# Designing a minibinder against Bouquet formation protein 4

The target was Bouquet formation protein 4 from *Schizosaccharomyces pombe*.

Target sequence: GSTTENEKSRSLPAERNPLYKDDTLDHTPLIPKCRAQVIEFPDGPATFVRLKCTNPESKVPHFLMRMAKDSSISATSMFRSAFPKATQEEEDLEMRWIRDNLNPIEDKRVAGLWVPPADALALAKDYSMTPFINALLEASST

Starting binder sequence: MVTKEDIKKLAKEFNIEIIKFEENDDDDFHTLIIKIDGEEIVMPFYGFDEAAKDLKRLVKKRKK

Co-folded model of the target and the binder:
């Protein structure tokens, strides 16, 4: 099991986005809702795949994002979508946990903490976002 | 509530040049492109609070 420090370091916020109620949903209807978008990077254009996930109670949108080239996913965006009332301290703790326990990708061209698909799927289970991440990973980038 | 002007103030305080600040009125998917230490960094965001958090994190990372 986790050490006492690890248990205290990984403290997920109590209130989750009600959009993420059923982790067993069929992701297939979500695939066509994903959009590819080209963004100008310093070394040329790059394509993101994004999925707009709107909190059904607050009506606040959140975007889940995947880089087309390597299929990395923004863990920062996942966390913020999953826990919209999280404090900065709660977010910082989770990002530190991810750095310590998963394999974040260092990409200096883009803000946020990005993770490979396997780590994104592990986080999706923890956040009850599995159908949304499956759809994001399966969606066409072209 | 963080505003677009608050983001501009933070960038100025951090000595960060804003290259592009694109707002998408249709779906709230916005893009901020900044230059810090000679490097251009893309910051997609959906709320100004998120952009502010990312700017602060970026500056903190580079101080180390």
């Amino acid at each position: 099991g986790s050490t006492t420090e690890n248990e205290k370091s990984r403290s997920l916020p109590a209130e989750r986005n009600p959009l993420y109620k059923d982790d067993t949903l069929d992701h297939t209807p979500l695939i066509p809702k994903c959009r590819a978008q080209v963004i100008e990077f310093p070394d040329g254009p790059a394509t993101f795949v994004r999925l707009k996930c709107t909190n059904p109670e607050s009506k606040v949108p959140h975007f889940l994002m995947r880089m087309a080239k390597d299929s990395s996913i923004s863990a920062t965006s996942m966390f913020r979508s999953a826990f919209p009332k999280a404090t900065q301290e709660e977010e910082d703790l989770e990002m530190r946990w991810i750095r310590d326990n998963l394999n974040p990708i260092e990409d200096k061209r883009v803000a946020g903490l990005w993770v490979p698909p396997a780590d994104a799927l592990a986080l999706a289970k923890d956040y009850s976002m599995t159908p949304f991440i499956n759809a994001l990973l399966e969606a066409s980038s072209t | 509530m963080v505003t677009k002007e608050d983001i501009k103030k933070l960038a100025k305080e951090f000595n960060i040049e804003i290259i592009k600040f694109e707002e998408n009125d249709d779906d709230d998917f916005h893009t901020l492109i900044i230059k810090i230490d000679g490097e251009e960094i893309v910051m997609p965001f959906y709320g100004f609070d998120e952009a502010a958090k990312d700017l602060k994190r970026l500056v903190k990372k580079r101080k180390k």

All structures and outcomes here are a model's predictions, plausible but untested by experiment.

## The second helix, the loops and the third strand

After the binder replacements E50D and D54P, the predicted affinity was lower than that of the parent, meaning the best design so far, here the starting one. Both original residues sat in the binder's second helix and formed salt bridges with target R80. The variant could not be placed reliably, so its contacts were unknown. Aspartate shortens the reach of an acid, while proline removes the charge and tends to break helices; either could have hurt.

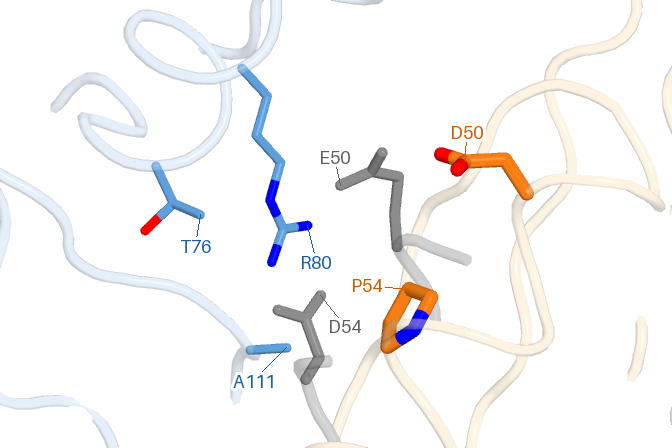
Binder replacements D54P and E50D, with old side chains in gray, new ones in orange, and target T76, R80 and A111 in blue. Here and below, any dashes link polar atoms that lie close in one sampled model; the discussion ignores those that don't recur across predictions.

The variant with D27Y and P44Q was flagged as probably looser than the parent in the model. Binder loop residue D27 had formed a salt bridge with target R50 and a backbone hydrogen bond to target K52, while binder P44, in the third strand, lay against target M65. No dependable complex emerged. Losing the charge or putting a polar amide beside methionine may have been responsible.

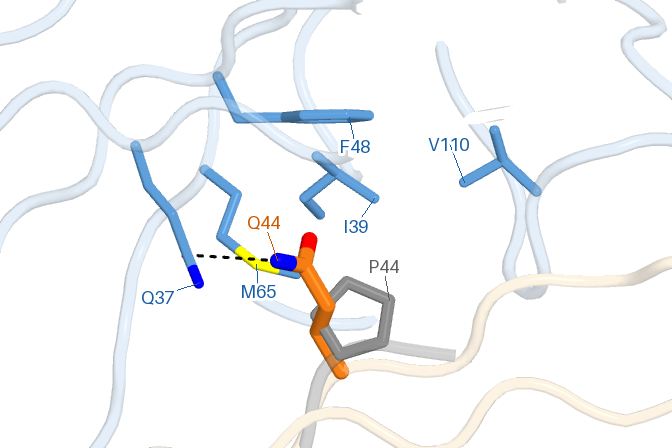
Binder replacement P44Q with target Q37, I39, F48, M65 and V110.

The variant combining F29M, I41L and V42P was a weaker predicted binder than the parent. Binder F29 had rested on target Q37, R50, F63 and M65, and binder I41 on target V110. Binder V42 had touched target I39 and F41 and paired its backbone with target R109 and A111. The new arrangement was uncertain, but proline lacks the amide hydrogen used in strand pairing, making V42P a reasonable suspect.

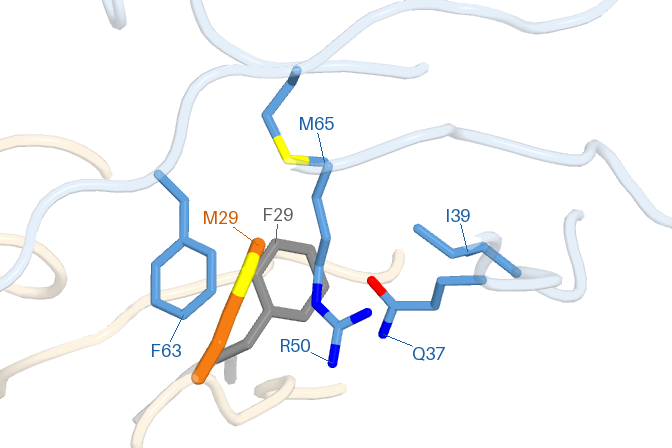
Binder replacement F29M with target Q37, I39, R50, F63 and M65.

Modelled binding after P44D and D54N deteriorated, and the binder's position was unresolved. Aspartate would bring a charge to where binder P44 had met the nonpolar target M65, and neutral asparagine could not keep the salt bridge from binder D54 to target R80. Their costs could not be separated.

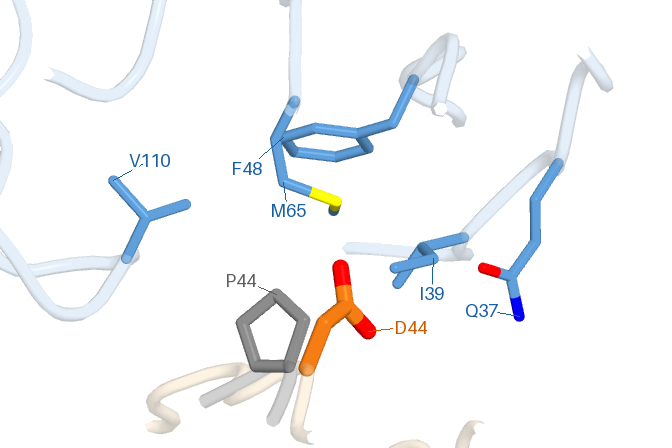
Binder replacement P44D with target Q37, I39, F48, M65 and V110.

After I33F, K53L and D54S, the predicted affinity was about the same, and the parent was kept. In the second strand, binder I33 had only grazed target E40, whereas phenylalanine settled against target I39. Leucine gave up the lysine's contact with target R80, and serine offered that arginine a hydrogen bond in place of a salt bridge. Binder Y46 also lost its hydrogen bond to target H62. Added nonpolar packing may have offset these losses.

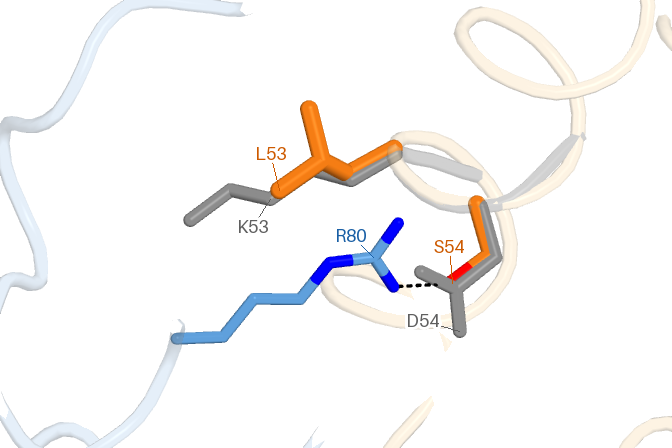
Binder replacements K53L and D54S beside target R80, with the old binder superimposed on the new pose.

With F29P and K53R, the model pointed to much tighter binding, and this variant became the parent. Proline kept the phenylalanine's target partners, Q37, R50, F63 and M65, and may have stiffened the loop. Nearby, binder D26 and D27 gained backbone hydrogen bonds to target K52 and R50, respectively, and the salt bridge to target R50 passed from binder D27 to D28.

In the helix, binder K53 had leaned on target R80. Arginine remained near that like charge but formed a salt bridge with target E91, hydrogen-bonded to the backbone of target A86 and lay along target Q88. Its broad guanidinium group suits such a set of polar partners. Either replacement could have driven the gain, which came despite binder Y46 losing contact with target H62.

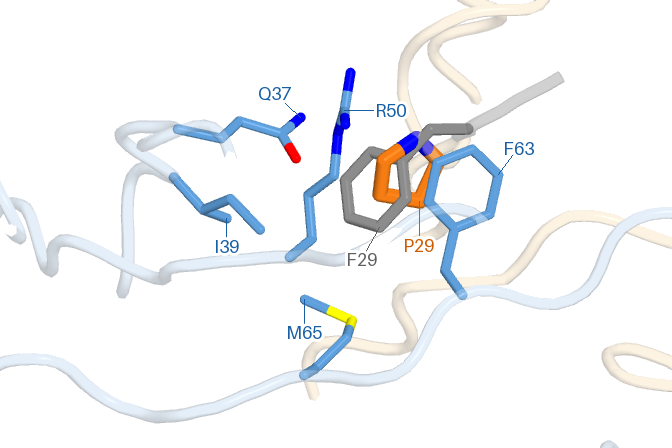
Binder replacement F29P with target Q37, I39, R50, F63 and M65.

As a variant of this parent, D28E with Y46A was a far stronger predicted binder, and both replacements were carried forward. Binder D28's salt bridge to target R50 gave way to glancing contacts with target R50 and F63. In another loop, binder Y46 had covered target P61 and F63, while alanine reached only F63. These thinner contacts did not explain the gain.

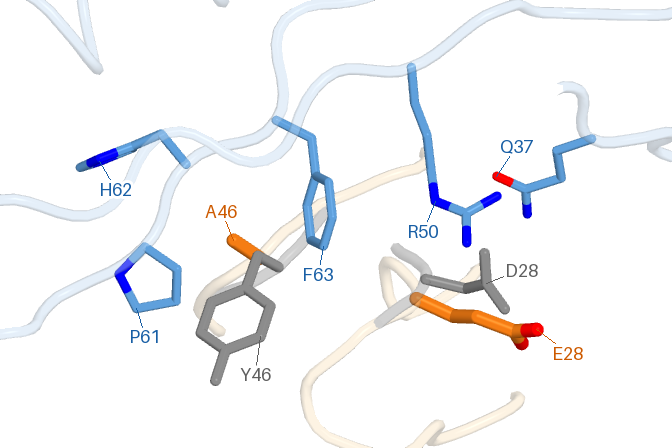
Binder replacements Y46A and D28E with target Q37, R50, P61, H62 and F63.

## The strand surface and the charged helix face

Predicted binding after E40L, E50N and R53L deteriorated sharply. Binder E40 had touched target P42, binder E50 had lain against target R80, and binder R53 had engaged target A86, T87, Q88 and E91. The model found no trustworthy placement for the variant. Leucine cannot reproduce arginine's polar interactions, a plausible cost, although the other replacements may have contributed.

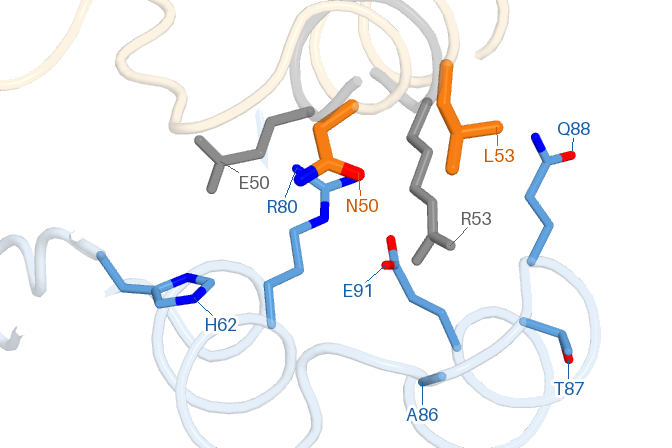
Binder replacements R53L and E50N with target H62, R80, A86, T87, Q88 and E91.

After D26E, T31L and P44I, the computed affinity was higher, and this variant became the parent. Binder position 26 kept its backbone hydrogen bond to target K52. In the second strand, binder T31 had lacked a consistent partner, but leucine reached target I39. Isoleucine at binder position 44 retained the contact with target M65 and added target I39 and F48, while binder A46 picked up target P61. The larger nonpolar side chains probably covered this hydrophobic patch more fully, consistent with the poorer predictions for variants carrying P44Q or P44D.

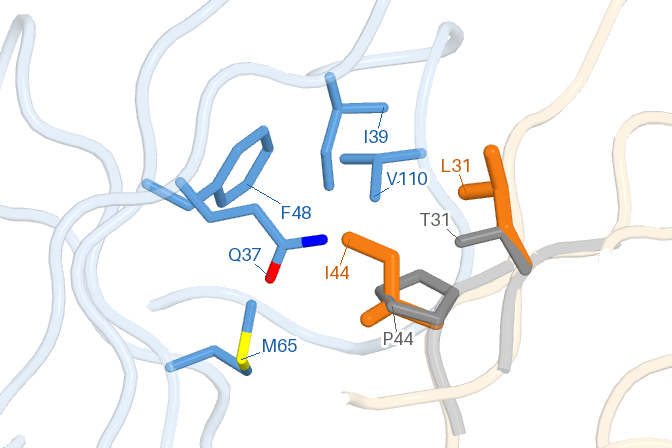
Binder replacements P44I and T31L with target Q37, I39, F48, M65 and V110.

The pair D49E and D54S was flagged as probably looser than the parent in the model. Neither acid at binder helix position 49 held a lasting target contact. Binder D54 had formed a salt bridge with target R80 and touched target A111, whereas serine only hydrogen-bonded to the arginine. Losing the charge pair probably mattered, even though binder E50 gained contact with target H62. The earlier variant containing D54S had held level, but with a different parent and companions that may have compensated.

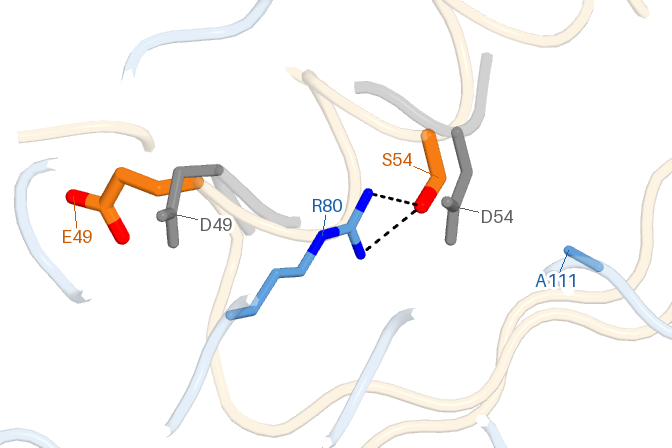
Binder replacements D54S and D49E with target R80 and A111.

The variant with D27E and L58V was predicted to bind about as well as the parent and was not kept. Glutamate at binder position 27 preserved the backbone hydrogen bond to target R50 and the salt bridge with target K52, suggesting that either acid fitted. Binder helix position 58 had no regular target partner before or after.

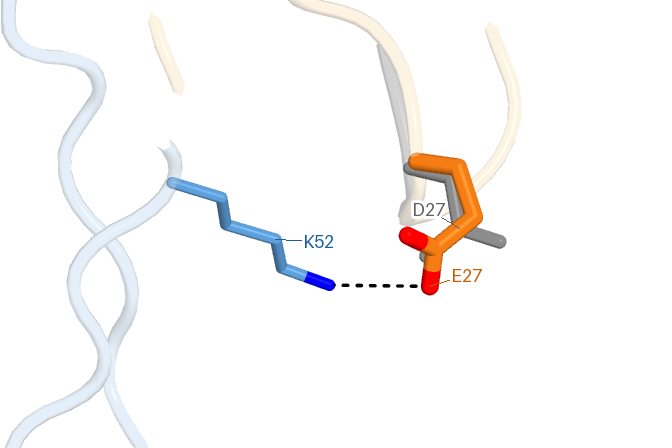
Binder replacement D27E with target K52.

Modelled binding after N15K and K60R remained comparable, leaving the parent unchanged. Binder loop position 15 did not engage the target consistently in either form. In the helix, binder K60 had just brushed target D92, and arginine made a salt bridge with it. A new charge pair need not bring a net gain, perhaps because both groups must shed some water to meet.

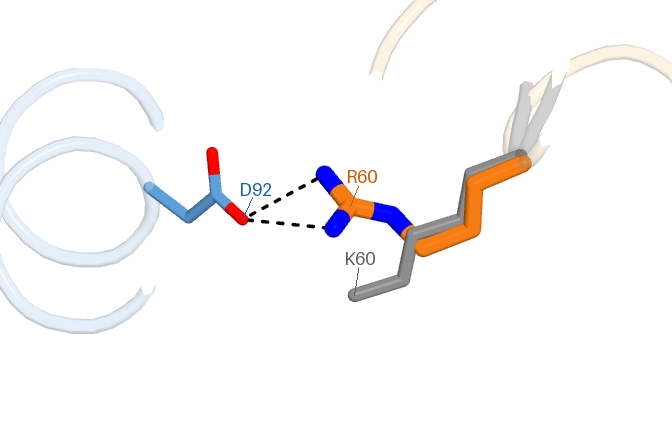
Binder replacement K60R with target D92.

After E50D and R53D, the expected affinity was lower. Binder D50 stayed against target R80 and added a salt bridge. Binder D53, however, only skimmed target R80 and Q88, giving up the arginine's interactions with target A86, T87 and E91. A short acid seems poorly suited to reaching this region or pairing with its glutamate. Contacts from binder P29, A46 and D54 to target Q37, P61 and A111, respectively, also disappeared.

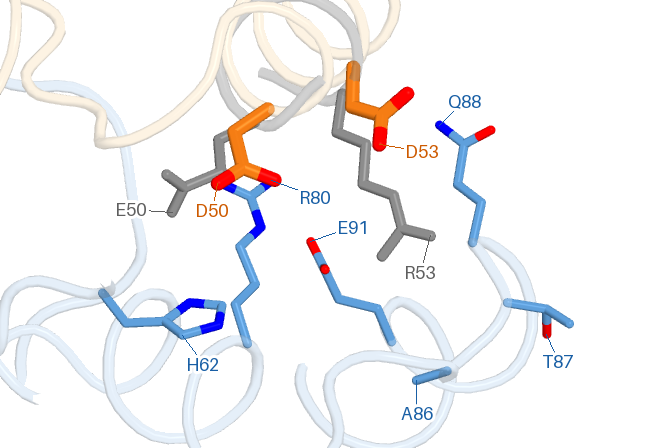
Binder replacements R53D and E50D with target H62, R80, A86, T87, Q88 and E91.

## The third strand and its surroundings

With L31Q and E40Y, predicted binding was probably indistinguishable from that of the parent, which was retained. Binder Q31 still lay on target I39, and binder Y40 still met target P42, although binder I41 lost touch with target V110. Glutamine's methylene groups may have supplied enough of leucine's packing.

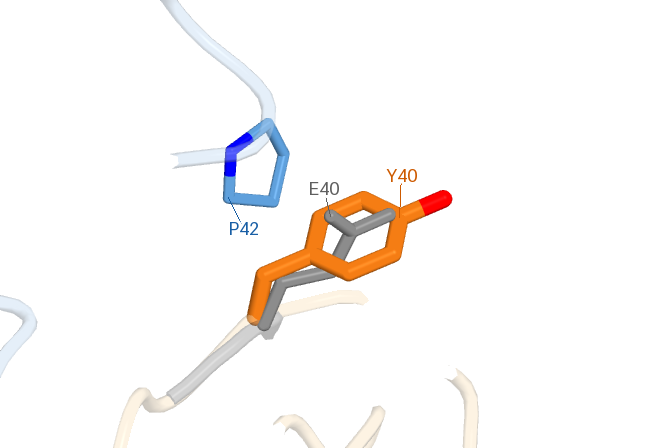
Binder replacement E40Y with target P42.

The variant carrying E39L, E40K and K60R was about equally effective in the model and was not carried forward. Binder position 39 remained without a stable partner, binder K40 kept the contact with target P42, and binder R60 again turned a faint contact with target D92 into a salt bridge. Acidic, aromatic and basic residues had now all met target P42, suggesting little charge preference there.

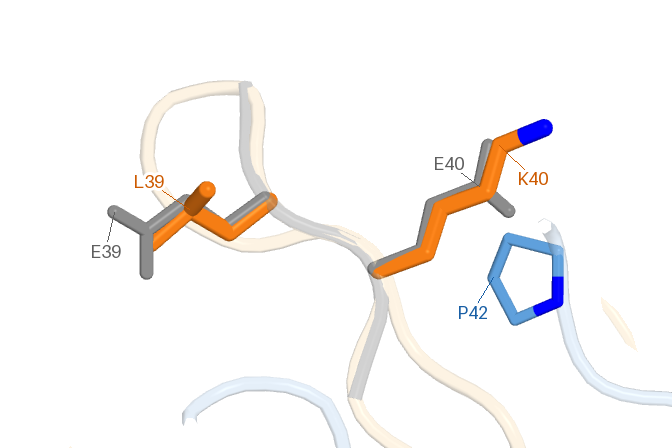
Binder replacements E40K and E39L with target P42.

Computed binding after E26P, V42I and R53K deteriorated. Binder P26 kept the backbone hydrogen bond to target K52. Binder I42 preserved valine's contacts with target F41, R109 and A111 and added target I39. Binder K53 lay against target R80 and Q88 but lost the arginine's links to target A86, T87 and E91, and binder P29 lost target Q37. The likeliest reading was that positive charge alone could not substitute for arginine's reach and hydrogen bonding, though R53K was not tested alone.

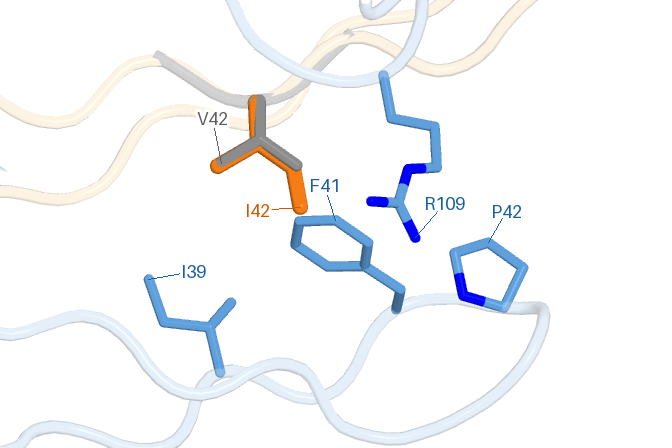
Binder replacement V42I with target I39, F41, P42 and R109.

## The whole interface

The best design was the variant that added D26E, T31L and P44I to the earlier F29P, K53R, D28E and Y46A. It was predicted to bind far better than the starting design, with a confidently modelled interface.

Final binder sequence: MVTKEDIKKLAKEFNIEIIKFEENDEDEPHLLIIKIDGEEIVMIFAGFDEAARDLKRLVKKRKK

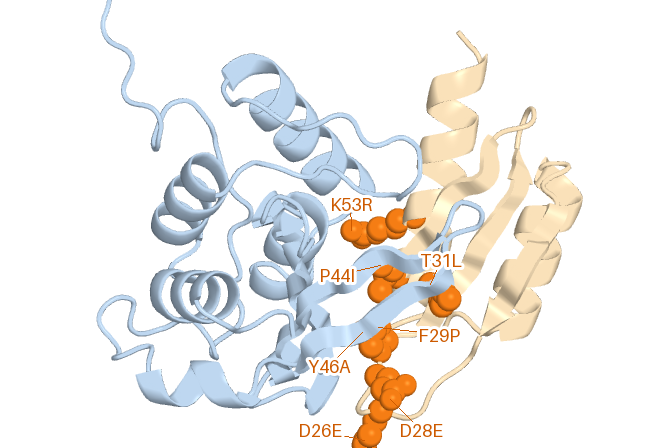
The final complex, with the target in pale blue, the binder in pale orange and side chains that differ from the start as orange spheres.

The predictions favored a binder whose third strand paired through V42 with the backbone of target R109 and A111, flanked by nonpolar binder I41 and M43. They favored isoleucine at binder position 44 against target I39, F48 and M65, with leucine or glutamine at binder position 31. In the binder's loops, the preferred combination was an acid at 27 for target K52, proline at 29 and a small alanine at 46. On its helix, it was arginine at 53 for target A86 and E91 and aspartate at 54 for target R80, alongside the unvaried binder R57, which paired with target E91 and D92.

Because replacements always came in groups, these individual preferences remain inferences. Binder positions 40 and 60 appeared tolerant. The predictions argued against proline at binder positions 42 and 54, polar or charged side chains at 44, and giving up either the acid at 54 or the arginine at 53.